Client: The target is a CBS domain-containing protein from Streptomyces: MTPVQTRSDHPSTPPTADPHVWADMTVEVALAVMHGARTARLIILDADGRRTGLVTRTQLTGFRASPAYTDRARLSELSPAQAAPRP

The starting nanobody is: EVQLVESGGGLVRAGGSLRLSCAASLRVFSSPGAVMGWFRQDPGKEREFVAAILLENGLTSYPDSVKGRFTISKDNARNAVYLQMNNLKPEDTAVYYCAVVARDSRENEMKLYWGQGTQVTVSS

This is the structural model for those sequences.
């Protein structure tokens, strides 16, 4: 049995536990959520509320620097490993 | 616990308009990172994202299927969001659900809450 924690040292805990956003929201909204909640991670939800992924500020800022980026790009469009299931 | 109360659904002819309302029973609007939105579902079809708004600064998001026709907005004083639906089409017929992702002041985790749904029917 772990003793009572005396400080918050888990990055996903209060007051800014990892926010959740829907995959159809834009990268710009996602970055704004991270800023307001003072966190570097978001949980991605599908329409049924199921967790489908996690995105970091570094991933979003890296994508935002890409030549094709626009401020309308959605989270569902910006996960090349997940969003491009080929064969 | 957060409770959501939707209203404003009904029957309307194609080309018409409706405004949906969703009031939250708790102070969701003061929760950092809180997001409210609307989803819709017809019987036998998959649930579809319709609109979302980041409560702290009003940034919005829409899929292409409703872009230019639907507008989500918020009212901090009434702890509510609205969905203005213009130029309605028969394919917009569905049960519309309000949803919120927010941290309750008593809890450490973000939670997803759903309203009961309100029927929107668009006849040709």
């Amino acid at each position: 049995m772990t003793p009572v924690q005396t400080r918050s040292d888990h990055p996903s805990t209060p007051p800014t536990a990892d926010p959740h956003v829907w995959a159809d929201m834009t990268v710009e909204v996602a970055l704004a959520v991270m800023h307001g909640a003072r966190t570097a991670r978001l949980i991605i939800l599908d329409a049924d509320g199921r967790r489908t992924g996690l995105v970091t500020r570094t991933q979003l800022t890296g994508f935002r620097a890409s030549p094709a980026y626009t401020d309308r790009a959605r989270l569902s469009e910006l996960s090349p490993a997940q969003a491009a299931p080929r064969p | 616990e957060v409770q959501l109360v939707e209203s404003g659904g009904g029957l309307v002819r194609a080309g018409g308009s409706l405004r949906l309302s969703c009031a939250a029973s708790l102070r969701v609007f003061s929760s950092p990172g809180a997001v409210m939105g609307w989803f819709r579902q017809d019987p036998g079809k998959e649930r579809e994202f319709v609109a979302a708004i980041l409560l702290e600064n009003g940034l919005t998001s829409y899929p292409d299927s409703v872009k230019g026709r639907f507008t989500i907005s918020k009212d901090n004083a009434r702890n509510a969001v609205y969905l203005q639906m213009n130029n309605l089409k028969p394919e917009d017929t569905a049960v519309y659900y309000c949803a919120v992702v927010a941290r309750d002041s008593r809890e450490n985790e973000m939670k997803l809450y759903w309203g009961q749904g309100t029927q929107v029917t668009v006849s040709s």

How does it sit?

Consultant: It has no reliably predicted placement. All structures and outcomes here come from computational modelling of the interface, not from measurement. Numbering is sequential along each chain, with no antibody scheme.

Client: What does V35H do in the binder's CDR1, where the valine has no defined contacts?

Consultant: It is predicted to be harmless but no improvement. The nanobody still finds no clear position, so the start remains the running best.

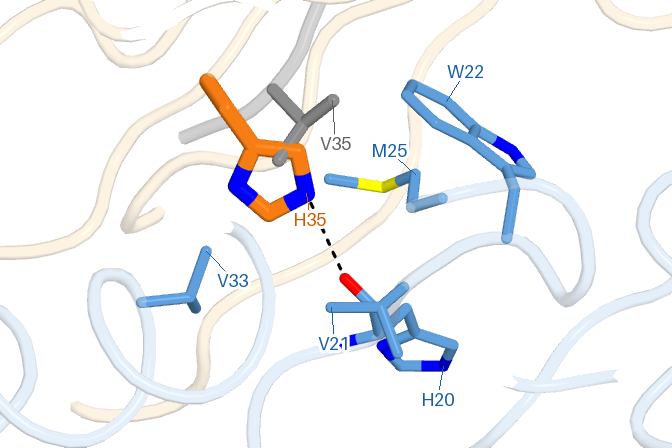
V35H near target H20, W22 and M25, with the old side chain gray, the new one orange and target residues blue. These views use one predicted model apiece and draw its polar contacts as dashes; the text counts only contacts that most of the models share.

Client: And E56S/E109V, replacing glutamates in CDR2 and CDR3, also without defined partners?

Consultant: That is expected to help greatly, and becomes the running best. The binder now docks with V109 against target P15 and T16, while S56 makes no consistent contact. Valine plausibly suits the proline ring better than a charge does, though neither mutation is tested alone.

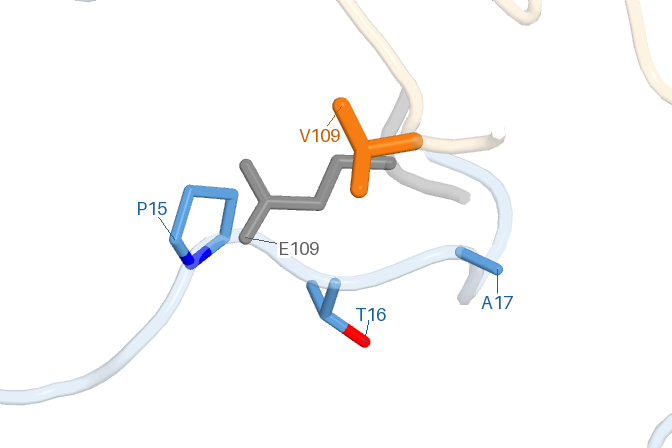
E109V beside target P15, T16 and A17, with the old binder overlaid on the new pose.

Client: What about K111Y/L112S in CDR3? K111 has no stable partner, and L112 lies against target W22 and G49.

Consultant: The pair is predicted to be harmful. Y111 finds no partner either, S112 only grazes target Q5, and binder M110 loses its backbone hydrogen bond to target T16. Lost leucine packing is a likely cause.

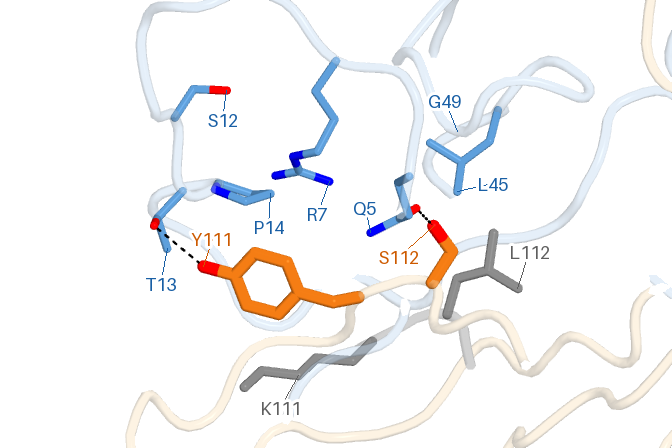
K111Y/L112S with target Q5, T13, L45 and G49.

Client: How about T60M/V109N/M110H? T60 in CDR2 brushes target V29, and V109 covers target P15 and T16. M110 bonds to target T16 and rests on A17, P19 and H20.

Consultant: This mutant is expected to hurt badly. M60 still only brushes its neighbor, and N109 loses the valine's packing. H110 bonds to the backbone of target A17 instead of T16. Together these changes probably loosen CDR3.

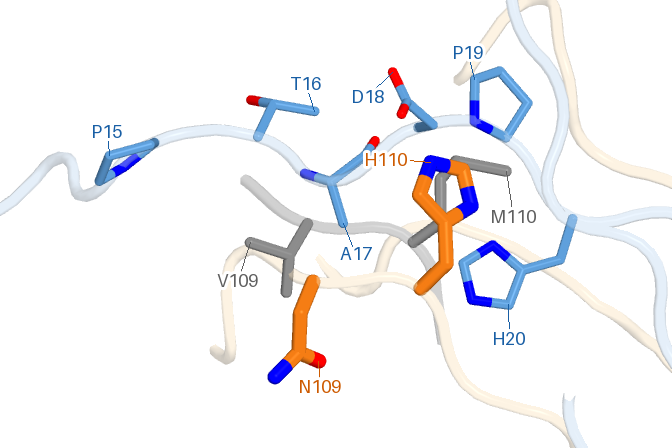
V109N and M110H along target residues P15 to H20.

Client: V101 in CDR3 leans on target H20 and W22. What happens with V101T?

Consultant: It is predicted to be helpful and is carried forward. Threonine keeps both contacts and hydrogen-bonds to the backbone of target H20. Being shaped like valine, it apparently adds a hydroxyl without sacrificing fit.

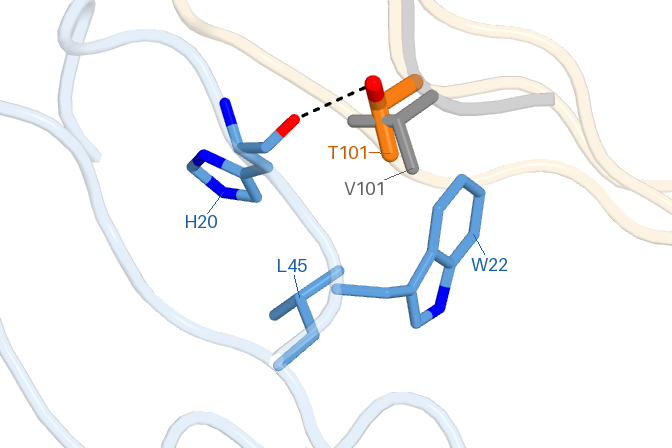
V101T beside target H20, W22 and L45.

Client: Then T101S/N108F? T101 has those contacts, while N108 in CDR3 skims target A17.

Consultant: The combination is predicted to be very harmful, leaving no dependable pose. Losing threonine's methyl group or adding a bulky ring could be responsible, but the two cannot be separated.

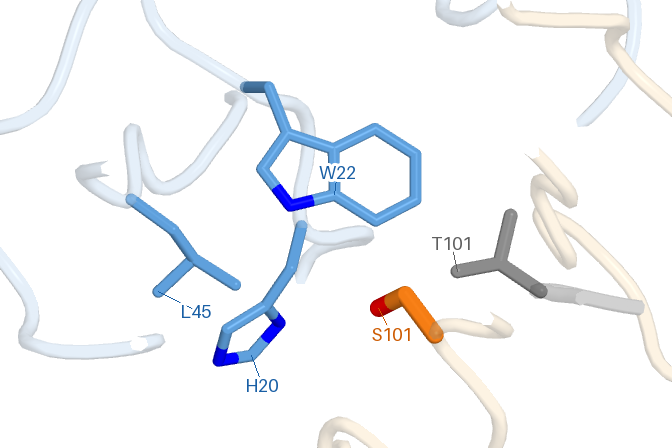
T101S with target H20, W22 and L45.

Client: R103 in CDR3 hydrogen-bonds to the backbone of target A17. What does R103N do?

Consultant: It is expected to hurt severely, and the binder no longer has a clear placement. Asparagine can donate hydrogen bonds too, so arginine's reach or charge probably matters.

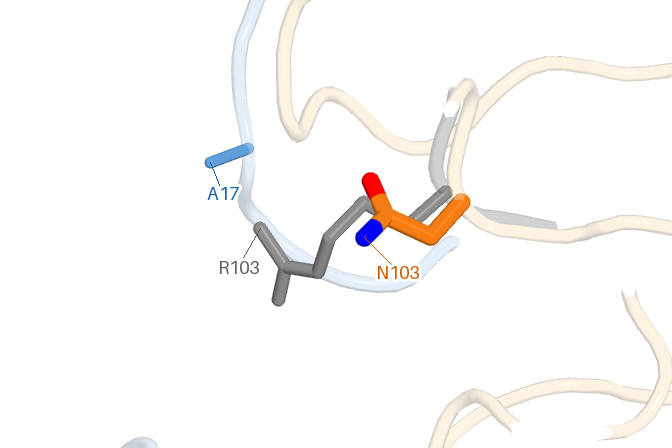
R103N near target A17, overlaid on the earlier design's pose.

Client: What of M110W? The methionine pairs backbones with target T16 and lies along A17 to H20.

Consultant: This one is expected to help, and joins the running best. W110 keeps the backbone bond and contacts target D18, P19 and A37, so its broad ring may bridge the loop and a helix. Binder R47 and Y97 gain contacts with target H10, and T101 now bonds to target H20's side chain.

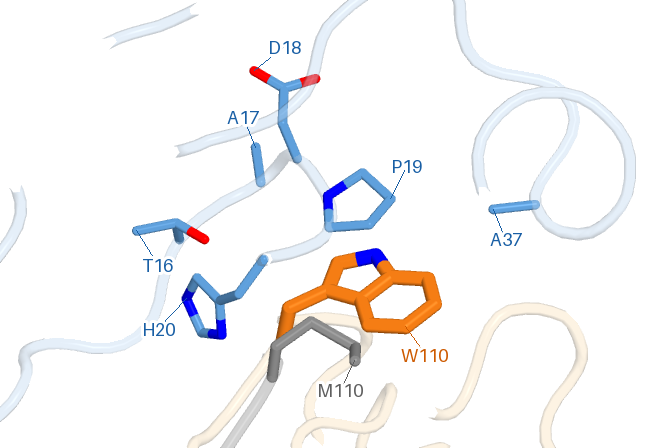
M110W among target T16, D18, P19 and A37.

Client: Binder L112 now sits against target T13 and W22. How does L112A fare?

Consultant: It is predicted to be very harmful. Alanine only grazes target L45, the binder shifts, and the new contacts with target H10 disappear. Leucine's bulk seems to hold the pose in place.

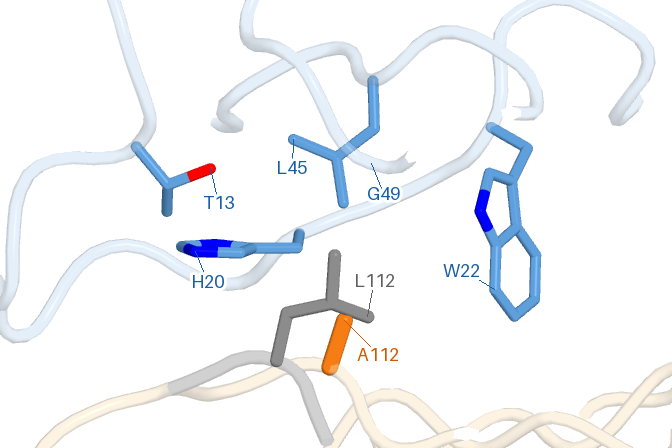
L112A with target T13, W22 and L45.

Client: And V35I/L59D/A99M? V35 touches target W22 and M25, L59 in CDR2 skims target E28, V29 and A32, and A99 in CDR3 meets target W22.

Consultant: The trio is predicted to be helpful, and all three are kept. I35 contacts target M25 and V33, M99 stays on target W22, and D59 remains peripheral. Binder P32 also reaches target G36, and R103 bonds to the backbone of target A37. Larger nonpolar side chains may fill the interface better, though no single mutation can be credited.

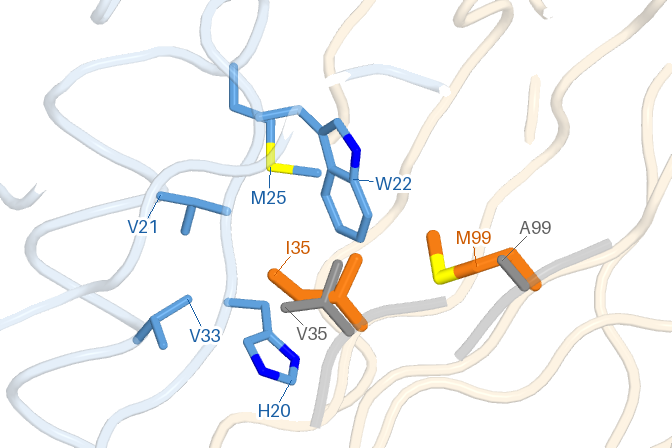
V35I and A99M near target W22, M25 and V33.

Client: What about L54F/S61E in CDR2? L54 rests on target A32 and V33, while S61 touches target M25 and bonds to the backbone of T26.

Consultant: That is expected to hurt greatly, with no convincing pose left. Both replacements are larger, so crowding is plausible, as is a cost for burying glutamate's charge.

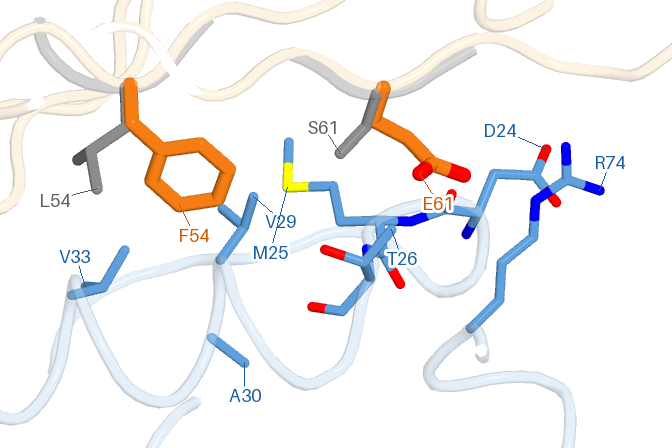
L54F/S61E near target M25, T26 and V33, overlaid on the earlier design's pose.

Client: Consider G33I/L54Y/T101S. G33 in CDR1 just reaches target V33, L54 covers target A32 and V33, and T101 engages target H20 and W22.

Consultant: This mutant is predicted to be very harmful. I33 gains packing on target G36 and A37, and Y54 bonds to the backbone of target A32. However, S101 loses its packing, keeping only the hydrogen bond, and binder P32 and R103 lose their helix contacts. The additions apparently cannot repay those losses.

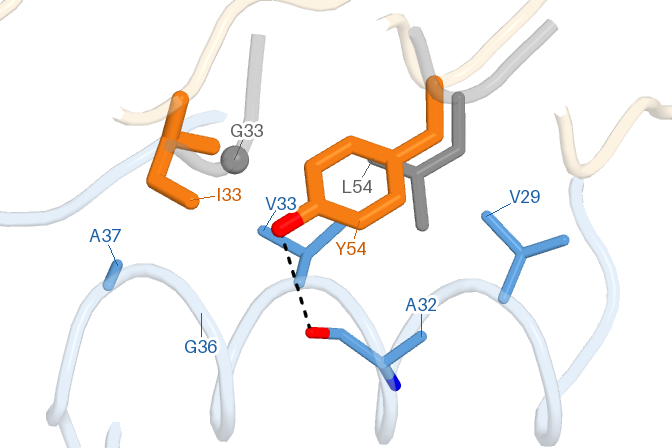
G33I and L54Y beside target A32, V33, G36 and A37.

Client: And P32W/S61A? P32 in CDR1 sits on target G36, and S61 holds target M25 and T26.

Consultant: These are expected to hurt substantially, even though W32 covers target G36 and A37 and binder R47 gains a salt bridge to target D48. A61 has no hydroxyl for target T26, and R103 loses its bond to target A37. The missing hydrogen bonds may outweigh the gains.

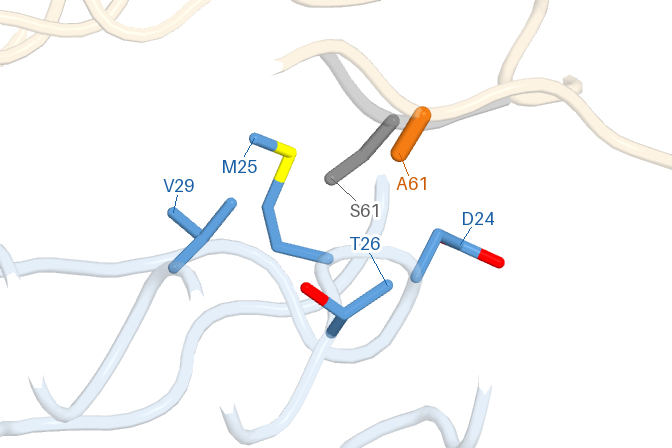
S61A beside target D24, M25, T26 and V29.

Client: What if L112K replaces the leucine lying on target T13 and W22?

Consultant: It is predicted to be strongly harmful. Lysine only skims target H20, L45 and G49, the pose moves, and binder T101 and R103 lose their hydrogen bonds. A flexible, charged chain seems a poor substitute for compact nonpolar bulk.

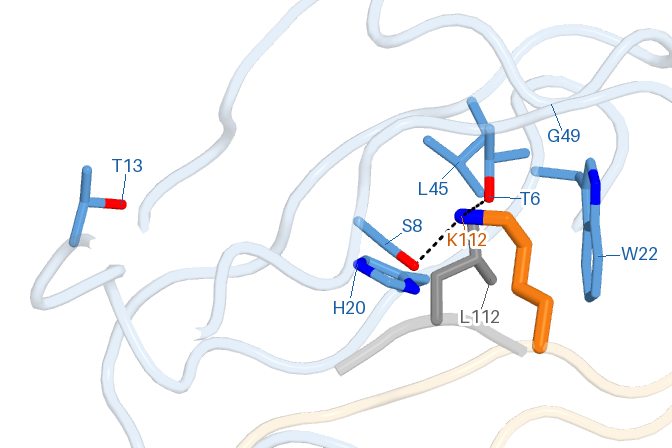
L112K among target T13, H20, W22, L45 and G49.

Client: And L112I, starting from those same leucine contacts?

Consultant: It is expected to hurt, though less than lysine. Isoleucine keeps target T13 and W22 and adds H20, so local contacts don't explain the result. Elsewhere, binder S61 loses its hydrogen bond and binder E46 approaches the like-charged target D48, which may contribute.

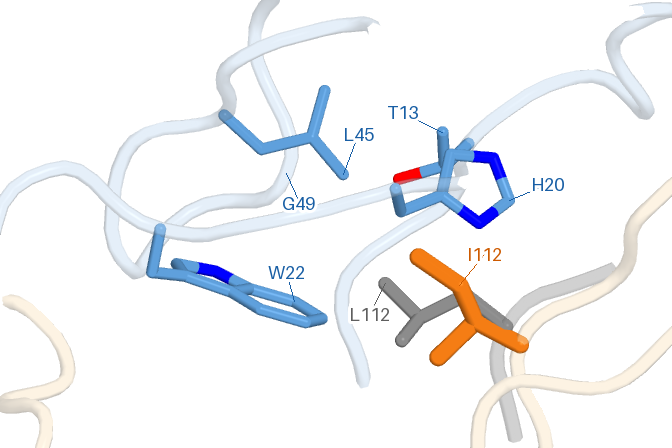
L112I with target T13, H20 and W22.

Client: How about G33F/I35T/K111Y? G33 grazes target V33, I35 contacts target M25 and V33, and K111 now rests on target P15.

Consultant: The set is predicted to be very harmful, and no trustworthy placement remains. A ring replacing glycine might crowd the helix, or threonine might weaken the nonpolar patch, but the cause is unresolved.

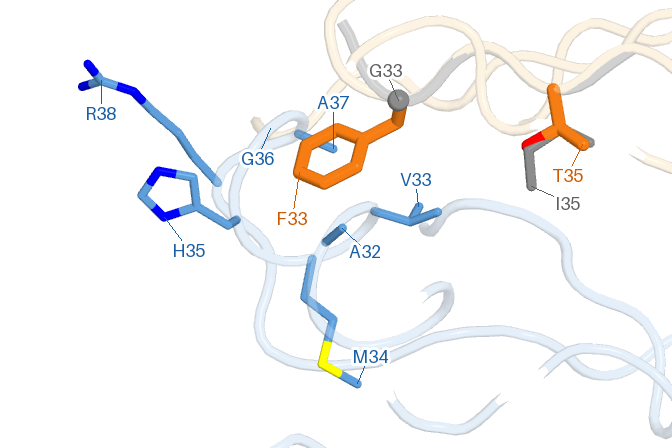
G33F and I35T near target V33, G36 and A37, overlaid on the earlier design's pose.

Client: Which design is best overall?

Consultant: The one carrying V35I/E56S/L59D/A99M/V101T/E109V/M110W, whose interface is confidently modelled and predicted to be far better than the start's: EVQLVESGGGLVRAGGSLRLSCAASLRVFSSPGAIMGWFRQDPGKEREFVAAILLSNGDTSYPDSVKGRFTISKDNARNAVYLQMNNLKPEDTAVYYCMVTARDSRENVWKLYWGQGTQVTVSS

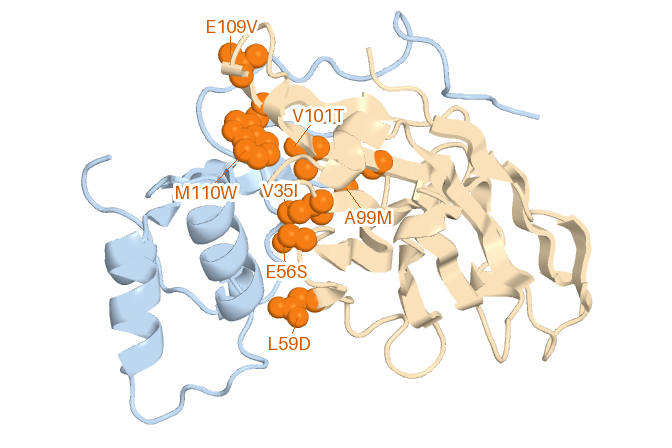
The final complex, with the target pale blue, the binder pale orange and side chains that differ from the start as orange spheres.

Client: So what does this target want from a binder?

Consultant: The predictions favor nonpolar packing around target W22, supplied by binder F39, M99 and L112, with threonine at 101 both packing and hydrogen-bonding to target H20. Along the target's P15 to P19 loop, they favor valine at 109 and tryptophan at 110, whose backbone pairs with target T16. Aliphatic I35 and L54 cover target M25, A32 and V33.

Polar anchors complete the modelled interface: small S61 to the backbone of target T26, long R103 to that of target A37, and framework D64 in a salt bridge with target R74.

The predictions disfavor asparagine at 103 and every replacement tried for L112, even isoleucine. Less certainly, since these come only in combinations, they disfavor bulky residues at 32 and 33, aromatics at 54, serine at 101, and giving up S61.